Scientist: What is the target, and how does the starting design sit on it?

Colleague: The target is a methyltransferase small domain-containing protein from Thermoprotei, possibly just one domain of it, and the binder is an 88-residue minibinder.

Target sequence: MEVYGVKIYIHPEVYAPSDDTYLLLESLSVPRNAKFLDMGSGTGIVGIYAALHGASFVISIDVNTKASLITQCNAYLNGVPNIVNSVNASLFETLRKKLRFDIIAFNPPYLPVKDKGLLERAWSGGKSGRKIIDRFLNNVSNYLKDNGTLFLVQSSLSNPDKTMKFLRGQGFKTEIVRSKRFFFEEILVIKAYRRS

Starting design: MNRLERIFREASDLGKELIQALKDGEMTLEEVEERTGEINEEYQQRILEAADEDGEDEEEAEDMVELIPMLAAAILRRARSIAEAQAQ

Backbone model:
């Protein structure tokens, strides 16, 4: 398929681009020669998009091995196999502690709800989807440049106000730059940065 | 990184070398196509052999093997695009 100028192979076991992905892509502004972190890469579309729009170094991380390998295939397909570096890992666990990014983008799994049929990704033992989000938030400032920007996709069902309060407590300015309503939830893109 | 993933990523790294050689004029498109086909066959075989040697789950091995032709196809499409641009 081709979406937002990015050619991608899809795989049934890898999260395909969808409305949450599109909101994130529409929110991005990629500085020339940016170092970009695509957390929760899926097919790699976000990191590959960043590479096509001027990022000079991209790390694409997914806990799903098939996602990280498909990301590498898709990087080839788009002519950026040397810019996009796919990694099979959980969040920041394999990143060097001194590495800093201009942009970090994260589309996390949000709260799985029992018997709703939309979400069966109870990665944190069937509890709140915030366990992954909170682990990310506790570490993200260590990997973001002082003038860097975080773009985070979140559902209204996983308490985005708590997310924004936490980030503001760390000195970030936060705003909701895009949103879209789906039945009983709203999908939000939160932008966070420290520079005025 | 498990052994099967490492074998896959080795194939990917070889593809980067082929693409660079094509860009530098050190290989022709035909040579890259031939080498990519050899990688496609060899690395499927290597994944199957490694999975058997390590007692890996057969379903995981099949999933990983299926990704090699996808990688090879992506390398070929990129190589053909480069060669087309060079002919202009």
């Amino acid at each position: 398929m081709e979406v937002y100028g990015v050619k991608i192979y899809i795989h049934p076991e890898v999260y395909a681009p969808s409305d949450d992905t599109y909101l994130l892509l529409e929110s991005l502004s990629v500085p020339r020669n940016a170092k970009f972190l695509d957390m929760g890469s899926g097919t790699g579309i976000v990191g590959i998009y960043a590479a096509l729009h001027g990022a000079s170094f991209v790390i694409s991380i997914d806990v799903n091995t098939k996602a990280s390998l498909i990301t590498q295939c898709n990087a080839y397909l788009n002519g950026v196999p040397n810019i996009v570096n796919s990694v099979n890992a959980s969040l920041f666990e394999t990143l060097r502690k001194k590495l800093r990014f201009d942009i970090i983008a994260f589309n996390p799994p949000y709260l799985p709800v029992k018997d709703k049929g939309l979400l069966e990704r109870a990665w944190s033992g069937g509890k709140s989807g915030r366990k992954i989000i909170d682990r990310f938030l506790n570490n993200v400032s260590n990997y973001l440049k002082d003038n860097g920007t975080l773009f985070l996709v979140q559902s209204s069902l996983s308490n985005p106000d708590k997310t924004m309060k936490f980030l503001r407590g760390q000195g970030f300015k936060t705003e909701i730059v895009r949103s879209k309503r789906f039945f009983f939830e709203e999908i939000l893109v939160i932008k966070a940065y420290r520079r005025s | 990184m498990n052994r099967l993933e490492r074998i896959f990523r080795e194939a990917s790294d070889l593809g980067k070398e082929l693409i660079q050689a094509l860009k530098d004029g050190e290989m022709t498109l035909e040579e890259v196509e031939e080498r990519t086909g050899e990688i496609n066959e060899e690395y499927q075989q290597r994944i199957l052999e490694a999975a058997d040697e390590d007692g890996e789950d057969e379903e995981e091995a099949e999933d990983m093997v299926e990704l090699i032709p996808m990688l090879a196809a992506a390398i070929l499409r990129r190589a053909r695009s480069i060669a087309e641009a060079q002919a202009q």

All structures and binding changes here are computed predictions, not observations. The binder's first and third helices lie against a target helix running through Leu69, Cys73 and Tyr76. Binder Phe8, Met64, Leu67, Met70, Leu71 and Ile75 supply a hydrophobic face, while its Arg9 hydrogen-bonds to target Ser68 and Ser86.

Scientist: What does D63S, in the third helix, do?

Colleague: It gives a large predicted gain and becomes the current lead. Asp63 forms a salt bridge with target Lys66 but also sits near the negative Glu13. Serine hydrogen-bonds to Lys66 without carrying a charge, so relief from repulsion probably outweighs the lost salt bridge.

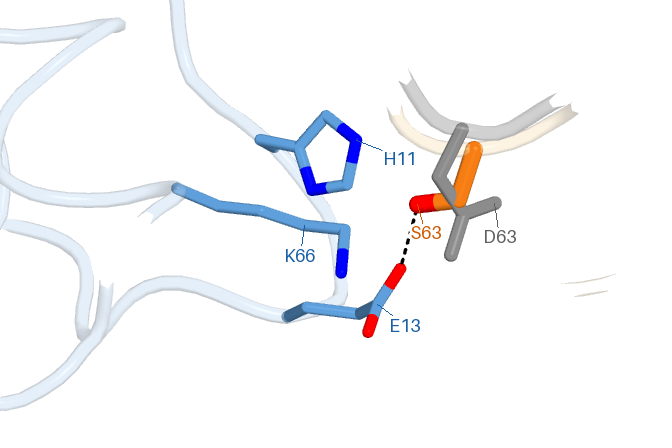
D63S beside target His11, Glu13 and Lys66, with the old side chain gray, the new one orange and target residues blue. Dashes in these pictures mark polar contacts in a single prediction; the text counts only contacts that most of the models share.

Scientist: How about E5L, F8E, E66D and R78N together?

Colleague: That variant scores far below the current lead, and the model cannot place it reliably. In the lead, binder Glu5, Phe8 and Arg78 touch target Thr65, Leu69 and Gly79 respectively, while Glu66 has no steady partner. Putting a charge against Leu69 is a plausible culprit, but the four mutations cannot be separated.

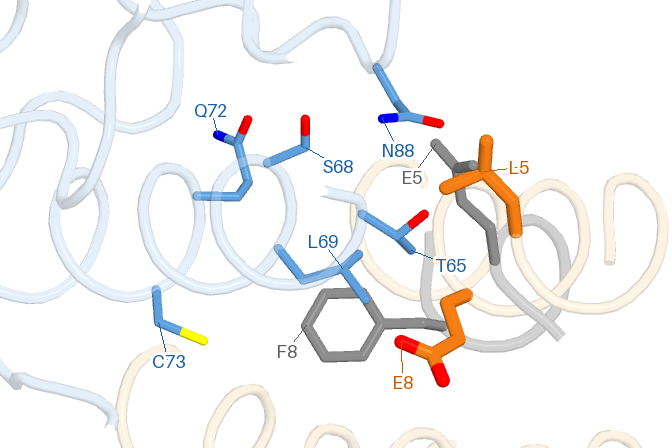
E5L and F8E with target Thr65, Ser68, Leu69, Gln72, Cys73 and Asn88.

Scientist: And E5I alone, in the first helix?

Colleague: It is expected to hurt badly. Isoleucine keeps glutamate's contact with target Thr65 and adds Asn88, but binder Arg9 loses its hydrogen bond to Ser68 and its contact with Leu69. A branched, greasy side chain may suit this polar edge poorly and unsettle the arginine one turn away.

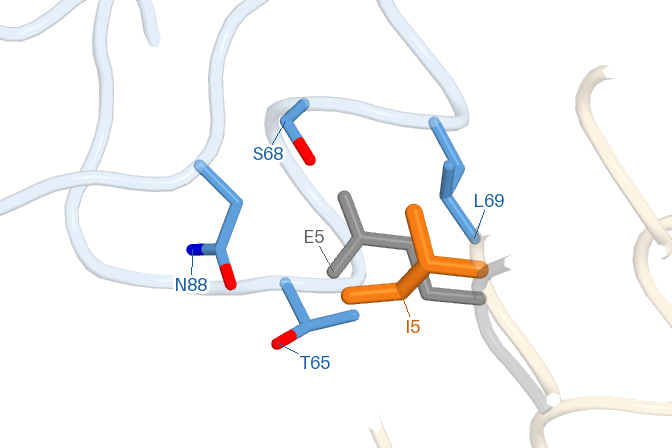
E5I with target Thr65, Ser68, Leu69 and Asn88.

Scientist: What happens with A74E, in the third helix?

Colleague: The calculation strongly disfavors it and finds no convincing bound arrangement. Ala74 rests directly on target Cys73, so glutamate would presumably force both bulk and charge into a tight, nonpolar spot.

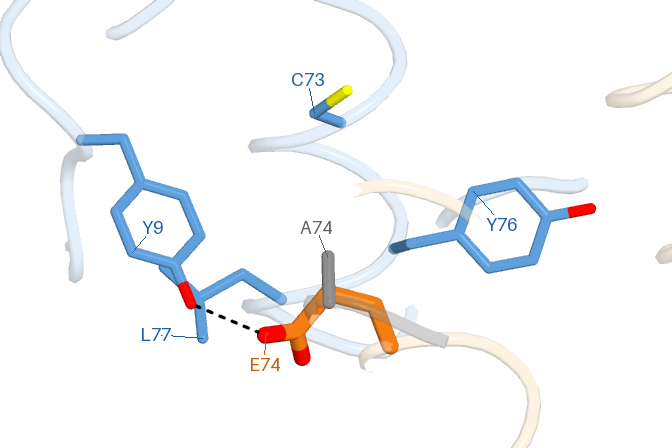
A74E with target Tyr9, Cys73, Tyr76 and Leu77.

Scientist: And one turn further along, R78H?

Colleague: This is a better predicted binder, and it takes over as the current lead. Arginine touches only target Gly79, whereas histidine also reaches Tyr76 and Pro81. Its flat ring seems to fit where the target helix turns into a loop. Binder Phe8 also gains contact with Cys73, and Ala74 with Leu77.

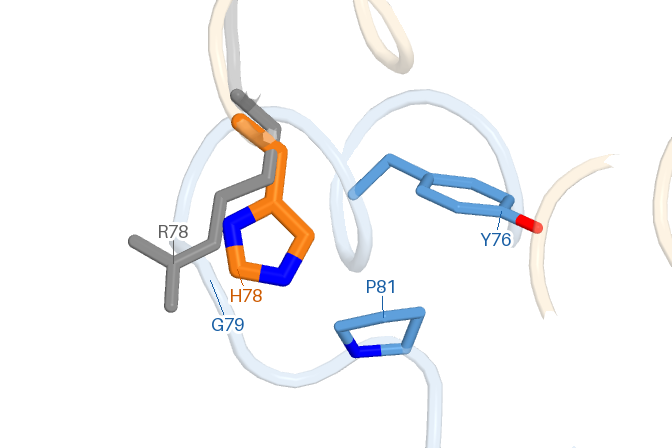
R78H with target Tyr76, Gly79 and Pro81.

Scientist: What if that position then takes H78I?

Colleague: The predicted loss is large. Isoleucine retains only target Gly79, giving up Tyr76 and Pro81, and binder Ala74 loses touch with Cys73. Hydrophobicity alone apparently cannot replace the histidine's shape and reach.

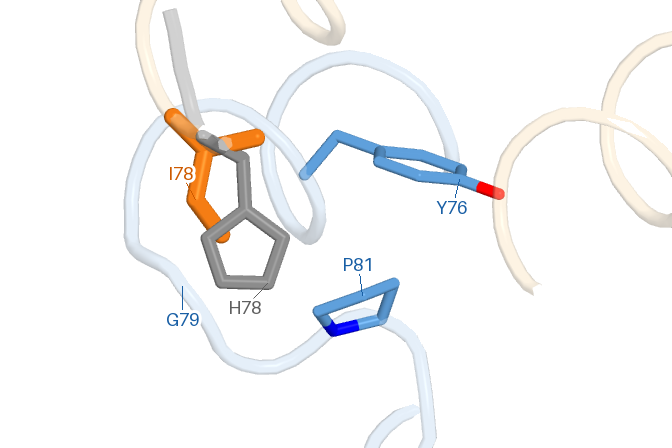
H78I with target Tyr76, Gly79 and Pro81.

Scientist: How does the combination of M1G, S63D, A73S and H78R fare?

Colleague: It scores far below the current lead, with no dependable placement on the target. Binder Met1 has no steady contact and Ala73 only grazes target Tyr9. The other two mutations undo both earlier gains, at the sites facing Lys66 and Tyr76. That likely matters, though no single mutation is isolated here.

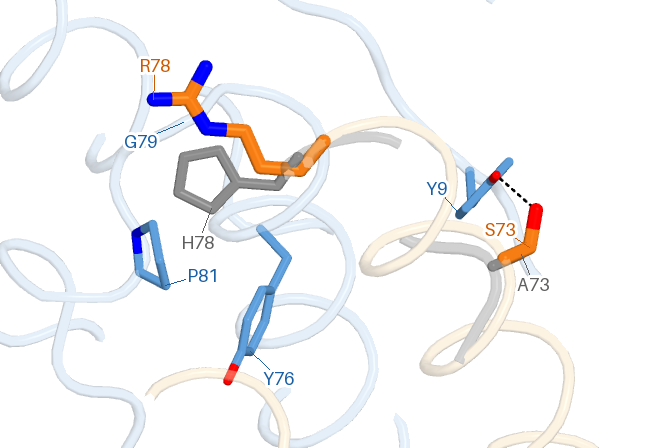
H78R and A73S with target Tyr9, Tyr76, Gly79 and Pro81.

Scientist: What about D13S, in the first helix?

Colleague: The prediction is essentially unchanged, so the current lead stays. Neither aspartate nor serine holds a steady contact with the target. Binder Ala74 picks up target Tyr76, to no evident benefit.

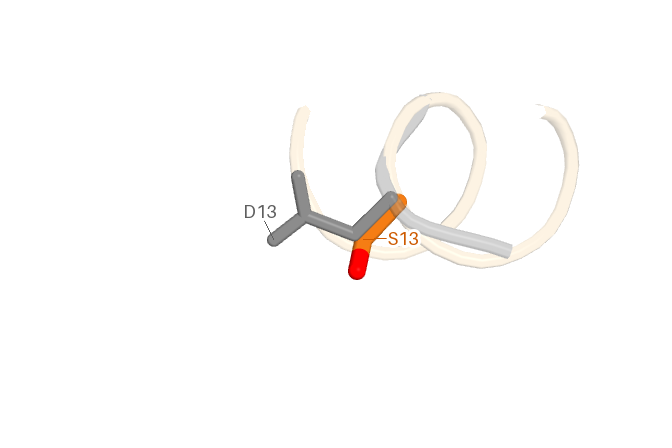
D13S, with no target residue near enough to be drawn.

Scientist: And R9W, in the same helix?

Colleague: It scores level with the current lead and is not kept. Arginine's hydrogen bonds to target Ser68 and Ser86 disappear, while tryptophan lies against Leu69 and Gln72. Binder Glu5 gains a hydrogen bond to Thr65, Ser12 gains one to Gln72, and Phe8 also meets Gln72. The two sets of interactions appear to be an even trade.

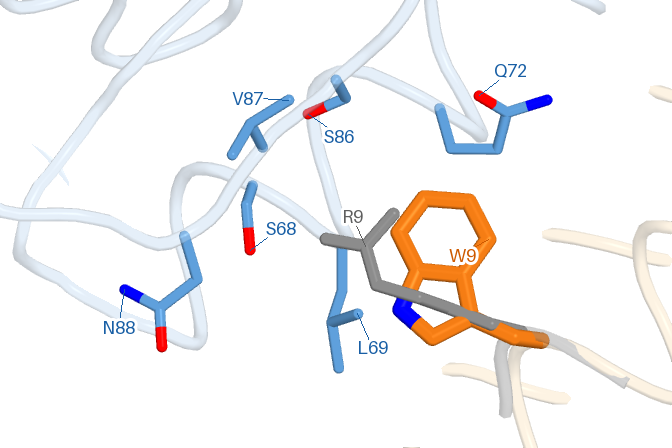
R9W with target Ser68, Leu69, Gln72, Ser86 and Asn88.

Scientist: Suppose R9W comes with A73N, R77V and E84A?

Colleague: The calculation favors that variant, and all four mutations pass into the current lead. Trp9 brings the same rearrangement as before. Binder Asn73 skims target Tyr9 as alanine does, Val77 replaces arginine against Leu77, and position 84 stays out of contact. Since R9W alone is neutral, the gain seems to need one or more of the others. Valine is a reasonable partner for leucine, but the contacts do not single it out.

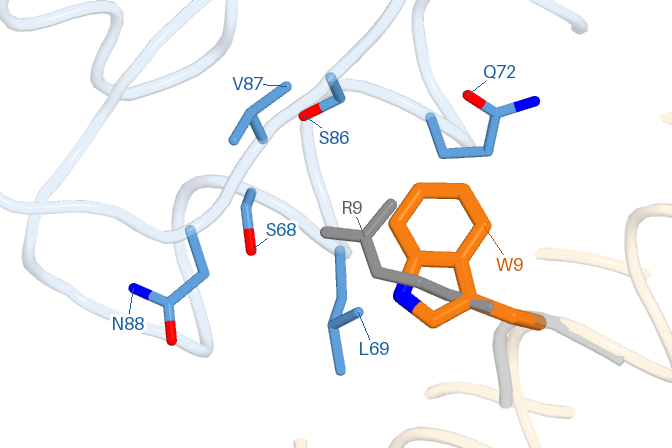
R9W, from the four-mutation variant, with target Ser68, Leu69, Gln72, Ser86 and Asn88.

Scientist: What does F8M do next door?

Colleague: It makes a much poorer predicted binder. Phenylalanine spans target Leu69, Gln72 and Cys73, but methionine touches only Leu69. Although binder Trp9 gains Ser68, Ser12 loses its hydrogen bond to Gln72, Lys16 its contact with Pro81, and Leu67 its contact with Lys66. The broad, rigid ring may help seat both binder helices.

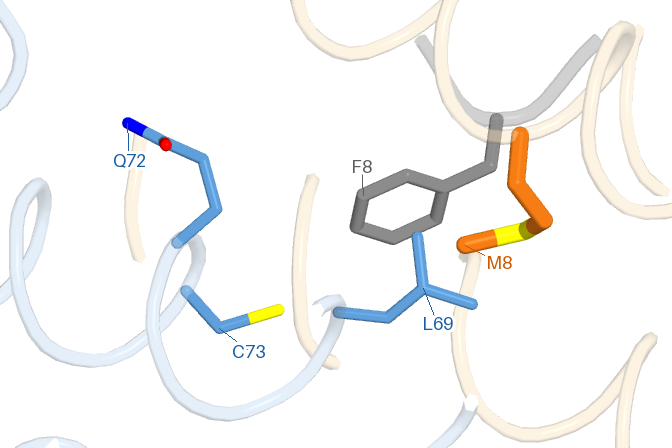
F8M with target Leu69, Gln72 and Cys73.

Scientist: How about E5D, F8N, A74S and H78M?

Colleague: Together they bring a large predicted loss. Binder Asp5 and Met78 preserve their predecessors' contacts, but Asn8 reaches only target Leu69. Ser74 hydrogen-bonds to the backbone of Cys73 while losing Tyr76 and Leu77. Elsewhere, binder Glu66 gains a hydrogen bond to His11, but Ser12, Met64 and Leu67 each lose a contact. The shrunken footprint at position 8 echoes F8M, though the blame may be shared.

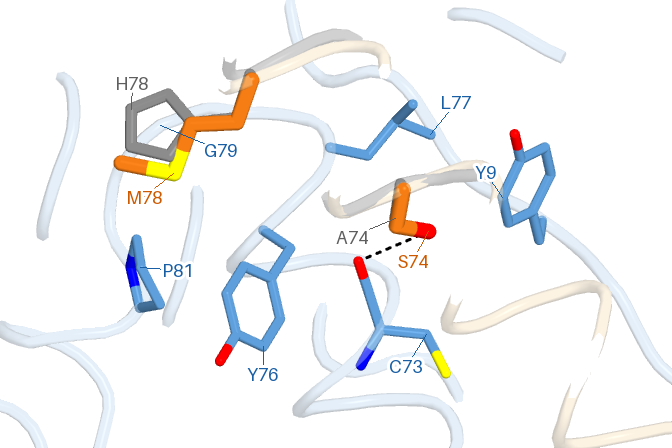
A74S and H78M with target Cys73, Tyr76, Leu77, Gly79 and Pro81.

Scientist: And F8Y, I19L, A74M and I75L?

Colleague: That set is expected to hurt severely, and no trustworthy complex emerges. In the current lead, Phe8 and Ala74 flank target Cys73, Ile75 rests on Tyr76, and Ile19 just brushes it. Methionine could overfill alanine's space, as glutamate may, but any of the four could contribute.

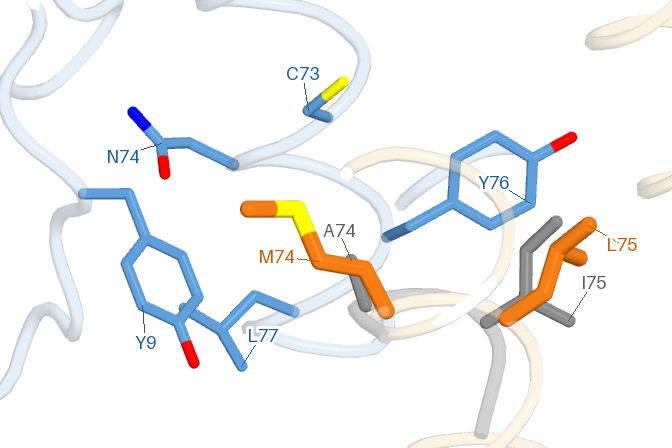
A74M and I75L with target Tyr9, Cys73, Asn74, Tyr76 and Leu77.

Scientist: What is the result of H78E?

Colleague: It scores below the current lead. Glutamate keeps target Gly79 and Pro81 but loses Tyr76. Arginine and isoleucine also miss that tyrosine and trail histidine, which suggests the contact matters.

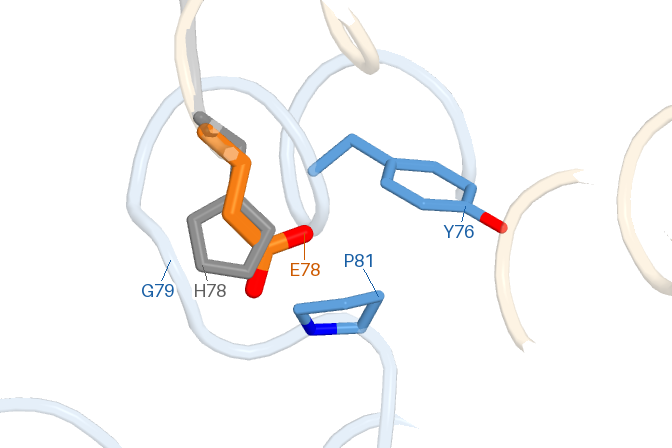
H78E with target Tyr76, Gly79 and Pro81.

Scientist: And N73I, in the third helix?

Colleague: It is disfavored by the calculation. Asparagine and isoleucine both make only glancing contact with target Tyr9, so the contacts do not explain the loss.

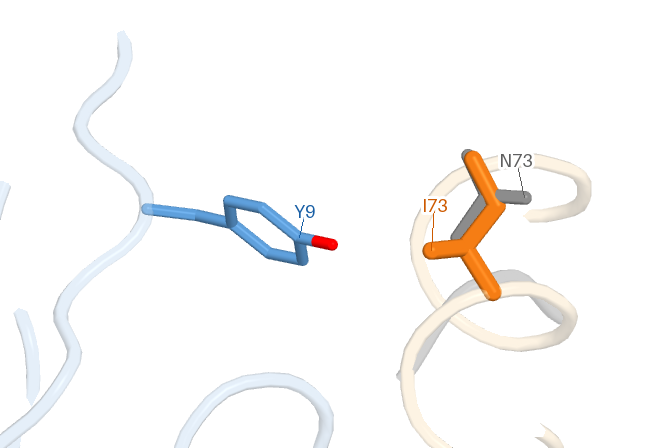
N73I with target Tyr9.

Scientist: Which design comes out best overall?

Colleague: The one carrying R9W, D63S, A73N, R77V, R78H and E84A. It scores far above the start, and its interface is predicted with confidence.

Final design: MNRLERIFWEASDLGKELIQALKDGEMTLEEVEERTGEINEEYQQRILEAADEDGEDEEEAESMVELIPMLANAILVHARSIAAAQAQ

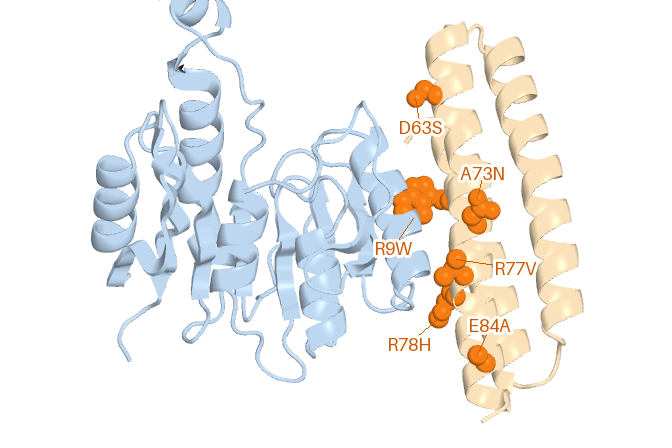
The whole final complex, with the target pale blue, the binder pale orange and side chains that differ from the start as orange spheres.

Scientist: So what does this target want from a binder?

Colleague: The predictions favor a close hydrophobic fit over target Leu69, Ile70, Cys73, Tyr76 and Leu77. On the binder, that means phenylalanine at 8 and a small alanine at 74, supported by Met64, Leu67, Met70, Leu71 and Ile75. Histidine at 78 suits the corner formed by target Tyr76, Gly79 and Pro81.

Around the rim, they favor neutral serine at binder position 63, near target Glu13 and Lys66, and glutamate over isoleucine at 5. Binder Ser12 and Lys16 add hydrogen bonds, and position 9 accepts arginine or tryptophan. They argue against aspartate at 63, glutamate at 74, giving up the ring at 8, isoleucine at 73, and side chains at 78 that miss target Tyr76.